# Mutating a nanobody against a NUDIX hydrolase

The target is a NUDIX hydrolase from Criibacterium bergeronii: MTTEDYKNETMEPVISEKKIYTGKYISLKVQTVEKSSGYTQREIITHPGTLCLILLTDENKLVMNRIYRKAAETFSLEVLSRQVRASESYFDTIINEAQKNLGYEVIDLTPIYNNYASINYSTEKVYTFIAKGKKIKDVVAPFDVQILEVGLDELLDDKYSREIIDSKTVLAINYLKSNKDNF

The starting nanobody binder, numbered sequentially like the target: EVQLVESGGGLVQPGGSLRLSCAASGRIDDVIAMGWYRQAPGKGRELVAGINYDGDLKGYADSVKGRFTISRDNAKNTLYLQMNSLRPEDTAVYYCAFHLGDDDGDYDYYDTYWGQGTLVTVSS

A model of the two together, with the target as the first chain:
Amino acid sequence: MTTEDYKNETMEPVISEKKIYTGKYISLKVQTVEKSSGYTQREIITHPGTLCLILLTDENKLVMNRIYRKAAETFSLEVLSRQVRASESYFDTIINEAQKNLGYEVIDLTPIYNNYASINYSTEKVYTFIAKGKKIKDVVAPFDVQILEVGLDELLDDKYSREIIDSKTVLAINYLKSNKDNF
Amino acid sequence: EVQLVESGGGLVQPGGSLRLSCAASGRIDDVIAMGWYRQAPGKGRELVAGINYDGDLKGYADSVKGRFTISRDNAKNTLYLQMNSLRPEDTAVYYCAFHLGDDDGDYDYYDTYWGQGTLVTVSS
Repeated sequence: MTTEDYKNETMEPVISEKKIYTGKYISLKVQTVEKSSGYTQREIITHPGTLCLILLTDENKLVMNRIYRKAAETFSLEVLSRQVRASESYFDTIINEAQKNLGYEVIDLTPIYNNYASINYSTEKVYTFIAKGKKIKDVVAPFDVQILEVGLDELLDDKYSREIIDSKTVLAINYLKSNKDNF
Repeated sequence: EVQLVESGGGLVQPGGSLRLSCAASGRIDDVIAMGWYRQAPGKGRELVAGINYDGDLKGYADSVKGRFTISRDNAKNTLYLQMNSLRPEDTAVYYCAFHLGDDDGDYDYYDTYWGQGTLVTVSS
């Protein structure tokens, strides 16, 4: 047995907590935590999580949402997403909302990722699903919403690639590139 | 549940004006956007004008810019469309729509409520 049998696990026990802000979607709290070197503070954003859907048409076009993101002060071309709500079935919610709001039948809905969005300071987890979508009706979106069907090869064009600035969308596109023959 | 009732349609000569109203009742706390849409015979429903809940963002179809004005009276829960300089191609059934965000006002996925429509006829 050597001194290199190193095993250490630090949980950073919470000594106290102060809630700084409670908003409609996020909250900010500061925890005082115990470390081997004393106490320090951790700033934590609480977020309920995000459902993310990679929806591919029969023509292998990706259904995307072009949306203004206030935090970035620009338009972002994104895979479909929404905030997680308490007590919901993710499968049923995705299937029903895609049909009602987008006019797509969802086929073979499959979870592929479960990751943190910004693990250093946020509790937000992103639950990513992939499915095939068949357009079964036209639906009218709000005036400022743009839903697009973009071919996978078209995503390389400047007019689309310049607006790919969202991490879950970058991850989705790379997943599709790595698995192109499966779709 | 949201219920929408349009009014103000009718027959008008080219160059005339109409003001459409859409009265909303029920739960409107989570409205993210509202709009006027129209459908001419044999055509799909198209956006005419839209407005967000705060009223500081508005959008218009190119065919109506400068002639139509969308507005909202939050105290009366009523959406308006002022239509000036009407043309025969504006003839359609006009519908109002309210788009409600999910429980948290997230507009990536939304519920849409429609009125019954009001007919506008611009006779040549």

All structures and binding changes here come from a model's prediction and scoring of each variant's interface, not from measurement.

## D104S/Y109P

Problem: What happens when the binder's CDR3 loop takes D104S/Y109P?

Solution: The modelled interface deteriorates sharply, and the starting design remains the current lead. D104 had packed and hydrogen-bonded against target Y25, while Y109 lay on target R82 and E97. The variant has no reliable pose, perhaps because proline constrains the loop.

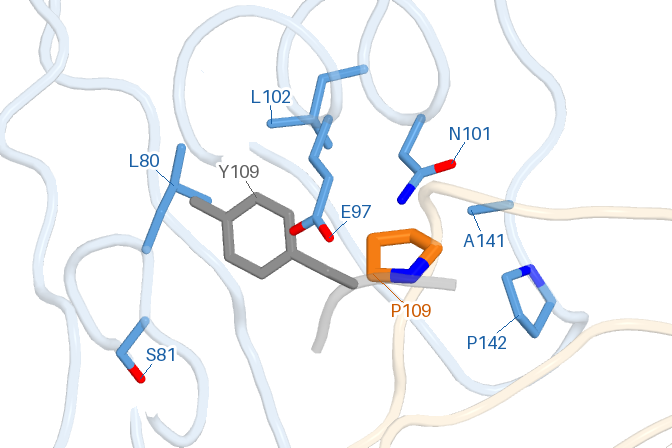
Y109P near target E97 and N101, with the old side chain gray, the new one orange and target residues blue. The close-ups each come from a single predicted structure, whose polar contacts are dashed; the text goes by what most predictions agree on, which may be fewer bonds.

## D104Y

Problem: Does an aromatic ring in CDR3, D104Y, change the picture?

Solution: It is predicted to be neutral and is not kept. Tyrosine still rests on target Y25 but loses the backbone hydrogen bond, suggesting that this position needs no negative charge.

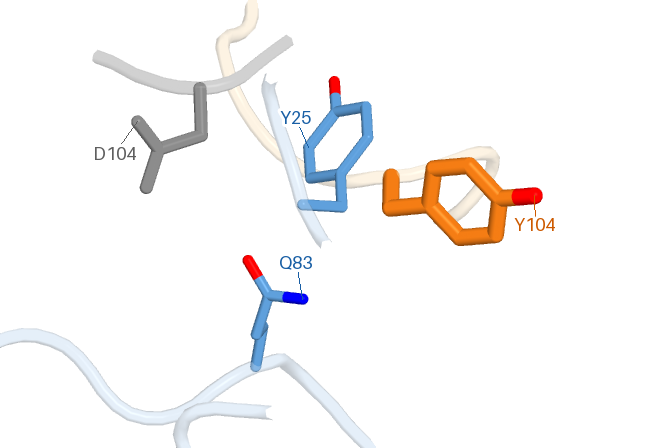
D104Y with target Y25 and Q83.

## D106E

Problem: D106E lengthens a CDR3 acid by one carbon. Does that matter?

Solution: The score is essentially unchanged, so D106 stays. Aspartate packed on target R82 and hydrogen-bonded to the target's Q83 backbone, whereas glutamate only grazes the surface. Those contacts appear dispensable here.

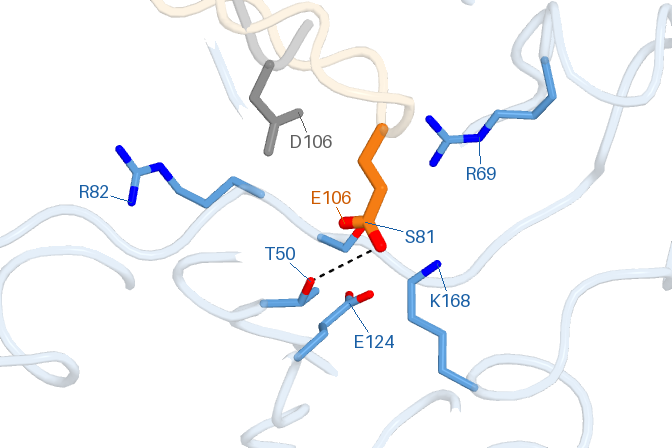
D106E with target R69, S81 and R82.

## G50L/I51F

Problem: How does CDR2 respond to the larger side chains of G50L/I51F?

Solution: The variant is far less likely to bind, by the model, and is dropped. Both original residues only brushed target F143. No dependable pose emerges, possibly because the added bulk crowds that ring.

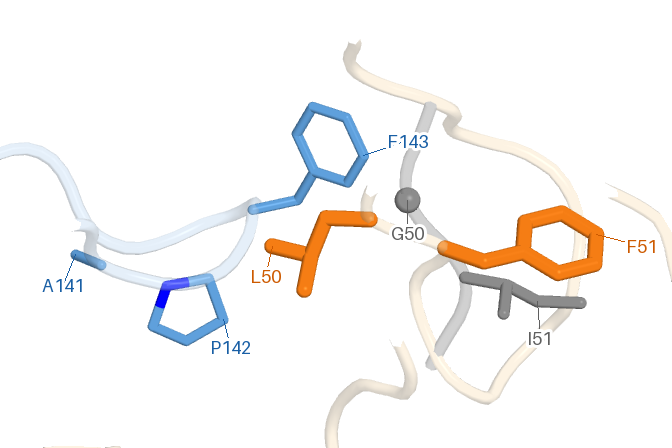
G50L/I51F beside target P142 and F143.

## H99L

Problem: What does H99L, an aliphatic side chain at the base of CDR3, do?

Solution: It is predicted to be strongly deleterious, and is discarded. Histidine packed against target P142; with leucine, the model cannot place the binder confidently. A flat ring may suit that proline better than a branched chain.

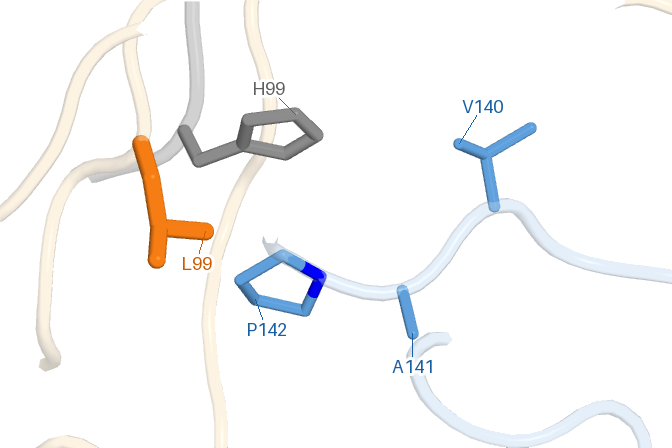
H99L beside target V140, A141 and P142.

## N52S/L57F/G105N/Y109H

Problem: What is the net effect of N52S/L57F in CDR2 with G105N/Y109H in CDR3?

Solution: The variant ties by the score, leaving the current lead in place. H109 gives up tyrosine's packing on target E97 but hydrogen-bonds to target R82. F57 touches target F143 less than leucine did, and S52 and N105 make only glancing contact. Gains and losses may cancel.

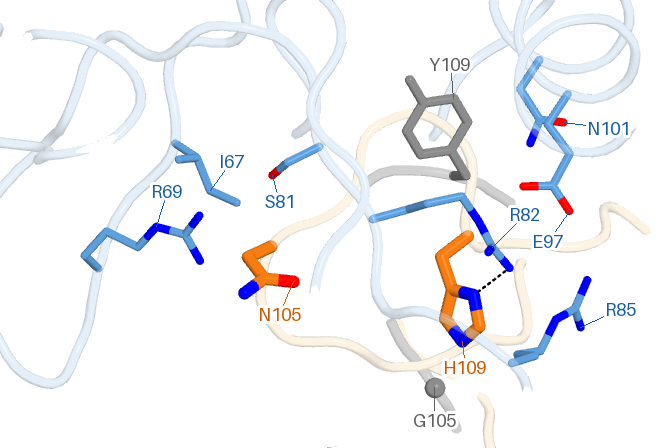
Y109H and G105N with target R69, R82 and R85.

## G50W/L57Y

Problem: How do the CDR2 aromatics of G50W/L57Y fare?

Solution: They are far inferior by the score and are not retained. L57 had packed on target F143, with G50 just alongside. The pose becomes uncertain, so crowding is again only an inference.

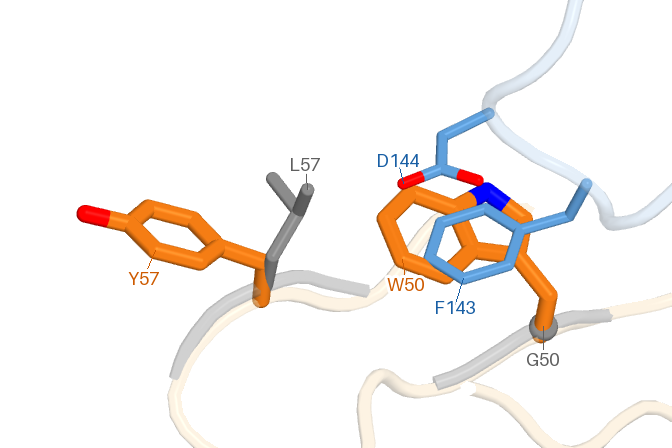
G50W/L57Y near target F143 and D144.

## H99F/D104Y

Problem: What follows from pairing H99F with D104Y in CDR3?

Solution: The modelled interface improves, and this becomes the current lead. F99 extends histidine's contact with target P142 to A141. Y104 still packs on target Y25, while its backbone hydrogen bond moves to target R69. Since D104Y alone is neutral, the gain probably comes from a nonpolar ring suiting the nonpolar patch, or from the pairing.

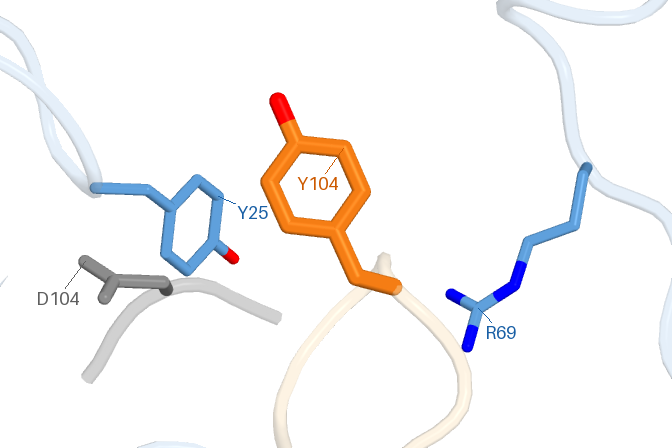
D104Y with target Y25 and R69.

## Y107E

Problem: Y107E trades a CDR3 ring for an acid. Which does the model prefer?

Solution: Y107E is predicted to be beneficial and joins the current lead. Tyrosine packed against target L80, S81, R82 and L102; glutamate instead forms a salt bridge with target R69 and a hydrogen bond to the target's K70 backbone. The pose shifts, bringing binder D108 to R69 too, while contacts with target K24 and Y25 fall away. Charge pairing and the rearrangement may both contribute.

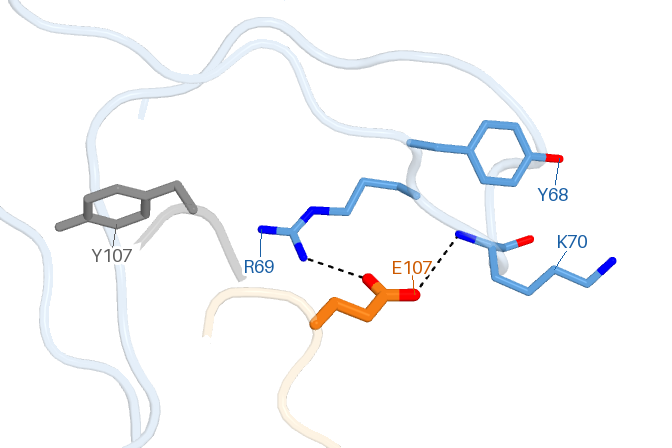
Y107E with target Y68, R69 and K70.

## G50P/D102E/D108V/Y110G

Problem: What comes of G50P in CDR2 plus D102E/D108V/Y110G in CDR3?

Solution: Binding is far less likely, by the model, so the current lead holds. D102 and D108 had paired with target R85 and R69, and Y110 lay against target N101, A141 and P142. Removing a charge and a ring could be costly, but without a trustworthy pose the cause stays open.

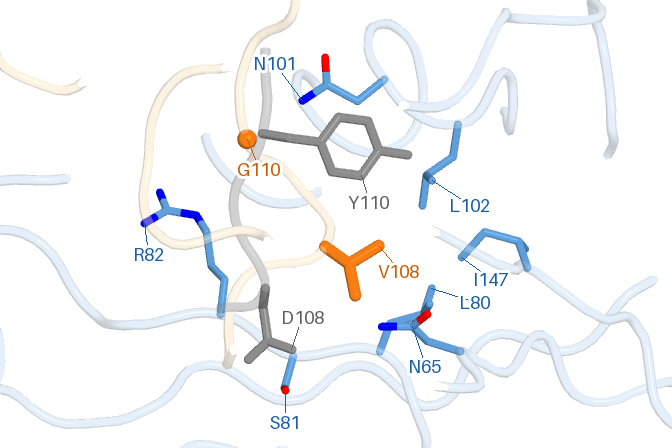
D108V and Y110G near target S81, R82 and N101.

## G50D/D102N/Y109R/Y110G

Problem: How does the charge redistribution of G50D/D102N/Y109R/Y110G play out?

Solution: It is predicted to be severely deleterious and is set aside. The model finds no convincing pose. N102 cannot keep the salt bridge to target R85, R109 may repel target R82, and G110 has no ring to pack; any could contribute, as could D50.

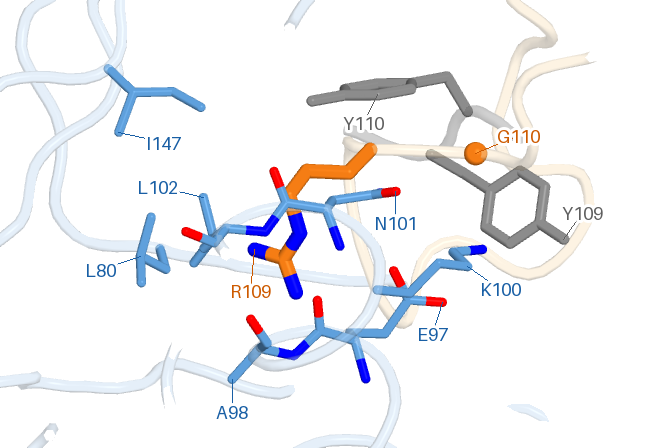
Y109R and Y110G near target E97, K100 and N101.

## K58T/Y110W

Problem: What about K58T in CDR2 with a larger CDR3 ring, Y110W?

Solution: The variant is inferior by the score and is not adopted. Position 58 skims target F143 either way. W110 reaches target V145 but loses tyrosine's backbone hydrogen bond to target K100, so the larger ring may sit less comfortably.

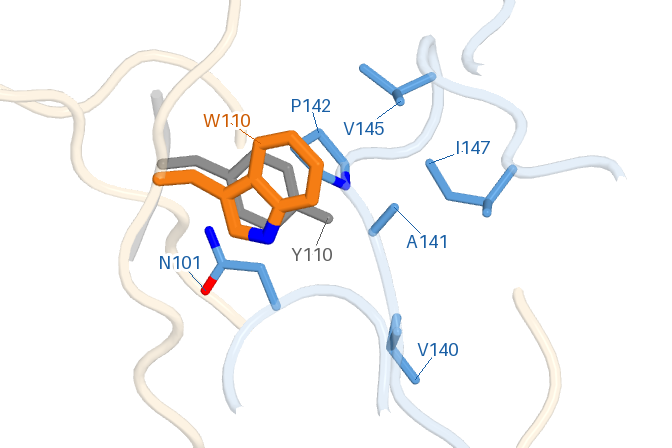
Y110W with target N101, P142 and V145.

## A33S/K58T/Y109V/Y110W

Problem: That pair returns with a CDR1 mutation and another in CDR3. How does A33S/K58T/Y109V/Y110W compare with the current lead?

Solution: The modelled interface deteriorates, and nothing is carried forward. S33 packs on target F143 as alanine did. V109 keeps target R82 but no longer reaches target E97, and W110 repeats its earlier trade.

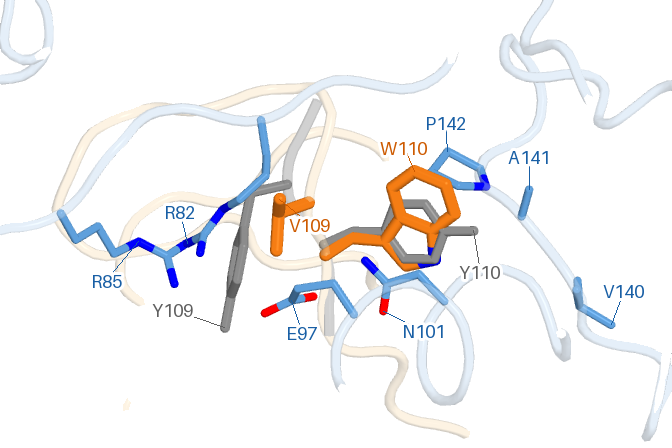
Y109V and Y110W with target R82, E97 and N101.

## Y104F/D106K/Y109M/Y110W

Problem: Where does the CDR3 combination Y104F/D106K/Y109M/Y110W land?

Solution: It is far inferior by the score and is dropped. In a shifted pose, position 104 moves from target R85 to Y25, K106 loses aspartate's hold on target Q83, and binder E107 parts from target R69. M109 and W110 still pack. Lysine may be unwelcome among the target's arginines, though it is not tested alone.

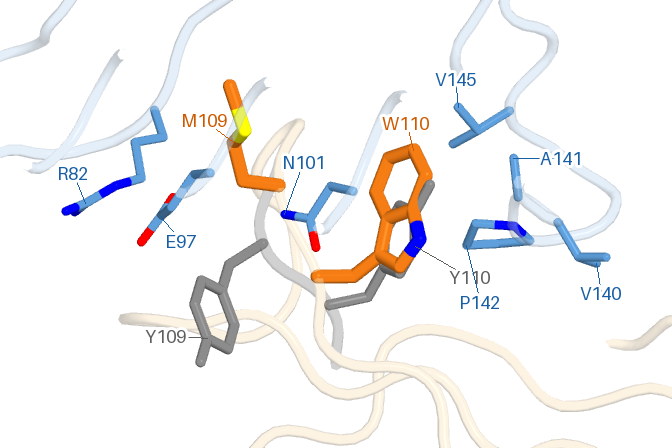
Y109M and Y110W with target R82, N101 and P142.

## K58V/F99W/D103Q/Y110N

Problem: What results from K58V in CDR2 with F99W/D103Q/Y110N in CDR3?

Solution: The variant is much less likely to bind, by the model, and the current lead stands. K58 and D103 were peripheral, but F99 and Y110 both covered target A141 and P142. Enlarging one ring while removing the other may spoil that fit, though the pose is too uncertain to tell.

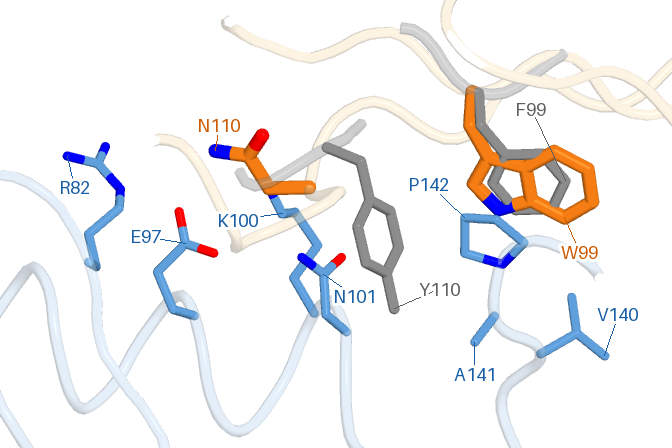
F99W and Y110N near target N101, A141 and P142.

## G50A/I51V/D102S/D108L

Problem: How do modest CDR2 changes combine with removing CDR3 acids in G50A/I51V/D102S/D108L?

Solution: The set is predicted to be deleterious and is not kept. L108 packs broadly around target L80 and L102, and A50 meets target F143. However, the salt bridges from positions 102 and 108 vanish, and the shifted pose costs framework Y37 and L47 their contacts with target A141 and F143. Extra packing apparently does not compensate.

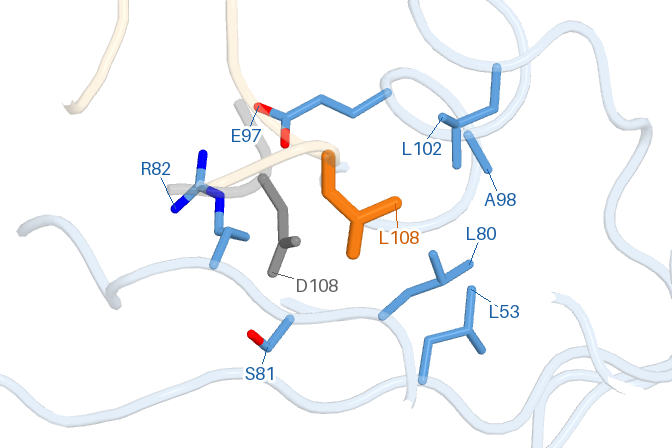
D108L with target L80, R82 and L102.

## A33S/K58T/G101A/Y109S

Problem: What happens with small side chains across the CDRs, A33S/K58T/G101A/Y109S?

Solution: The variant is superior by the score and becomes the current lead. Where tyrosine packed on target R82 and E97, S109 retains R82 and hydrogen-bonds to target R85, E97 and K100. Binder D30 regains a salt bridge to target K24, although E107 loses its bridge to target R69. S33 and T58 behave like their predecessors, and A101 makes no consistent contact. The serine's network is a plausible cause, but no variant isolates it.

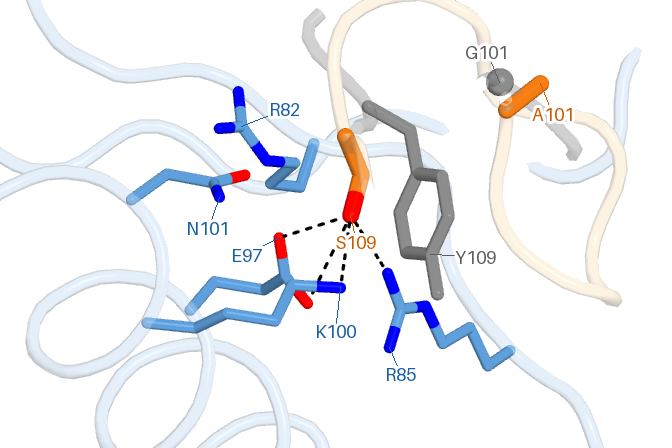
Y109S and G101A with target R85, E97 and K100.

## T112V

Problem: Does swapping a CDR3 hydroxyl for a methyl, T112V, register?

Solution: It is predicted to be neutral, so T112 stays. Threonine only brushed target V140 and valine makes no lasting contact, suggesting that this position contributes little.

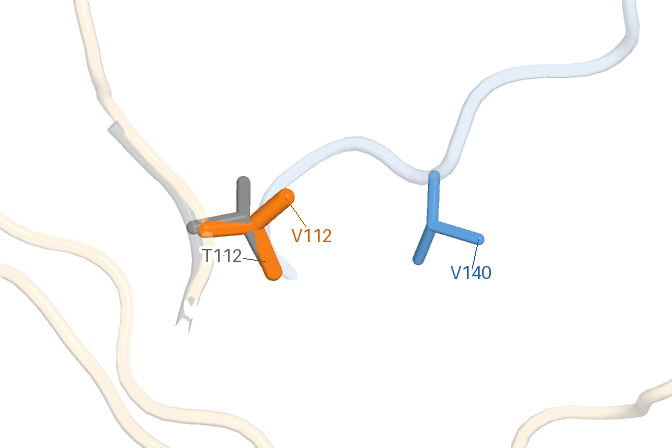
T112V near target V140.

## What this target wants

The best design carries A33S/K58T/H99F/G101A/D104Y/Y107E/Y109S and is far superior to the start by the score, with a confidently predicted interface: EVQLVESGGGLVQPGGSLRLSCAASGRIDDVISMGWYRQAPGKGRELVAGINYDGDLTGYADSVKGRFTISRDNAKNTLYLQMNSLRPEDTAVYYCAFFLADDYGDEDSYDTYWGQGTLVTVSS

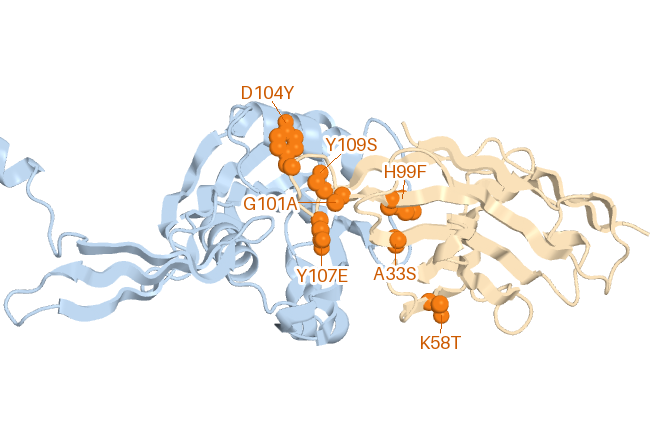
The final complex, with the target pale blue, the binder pale orange and changed side chains as orange spheres.

The predictions favor close packing around the target's V140–F143 loop. Binder F99 and Y110 cover P142, framework Y37 and W114 meet V140, and S33, L47, N52 and L57 surround F143. Phenylalanine is the preferred residue tried at binder position 99, where leucine fares badly.

Against the target's charged surface, they favor an acidic, polar CDR3. Binder D102 pairs with target R85 and K100, D108 with R69, and D111 with K100, while CDR1's D30 reaches target K24. Glutamate beats tyrosine at binder position 107, even though its salt bridge does not persist. A small hydroxyl at 109 appears to suit the charged cluster, with Y104 resting on target R85.

The predictions discourage replacing binder G50 or Y110, removing the acids at 102 and 108, and adding positive charge to CDR3. These warnings all come from combined mutations, so each is less certain individually.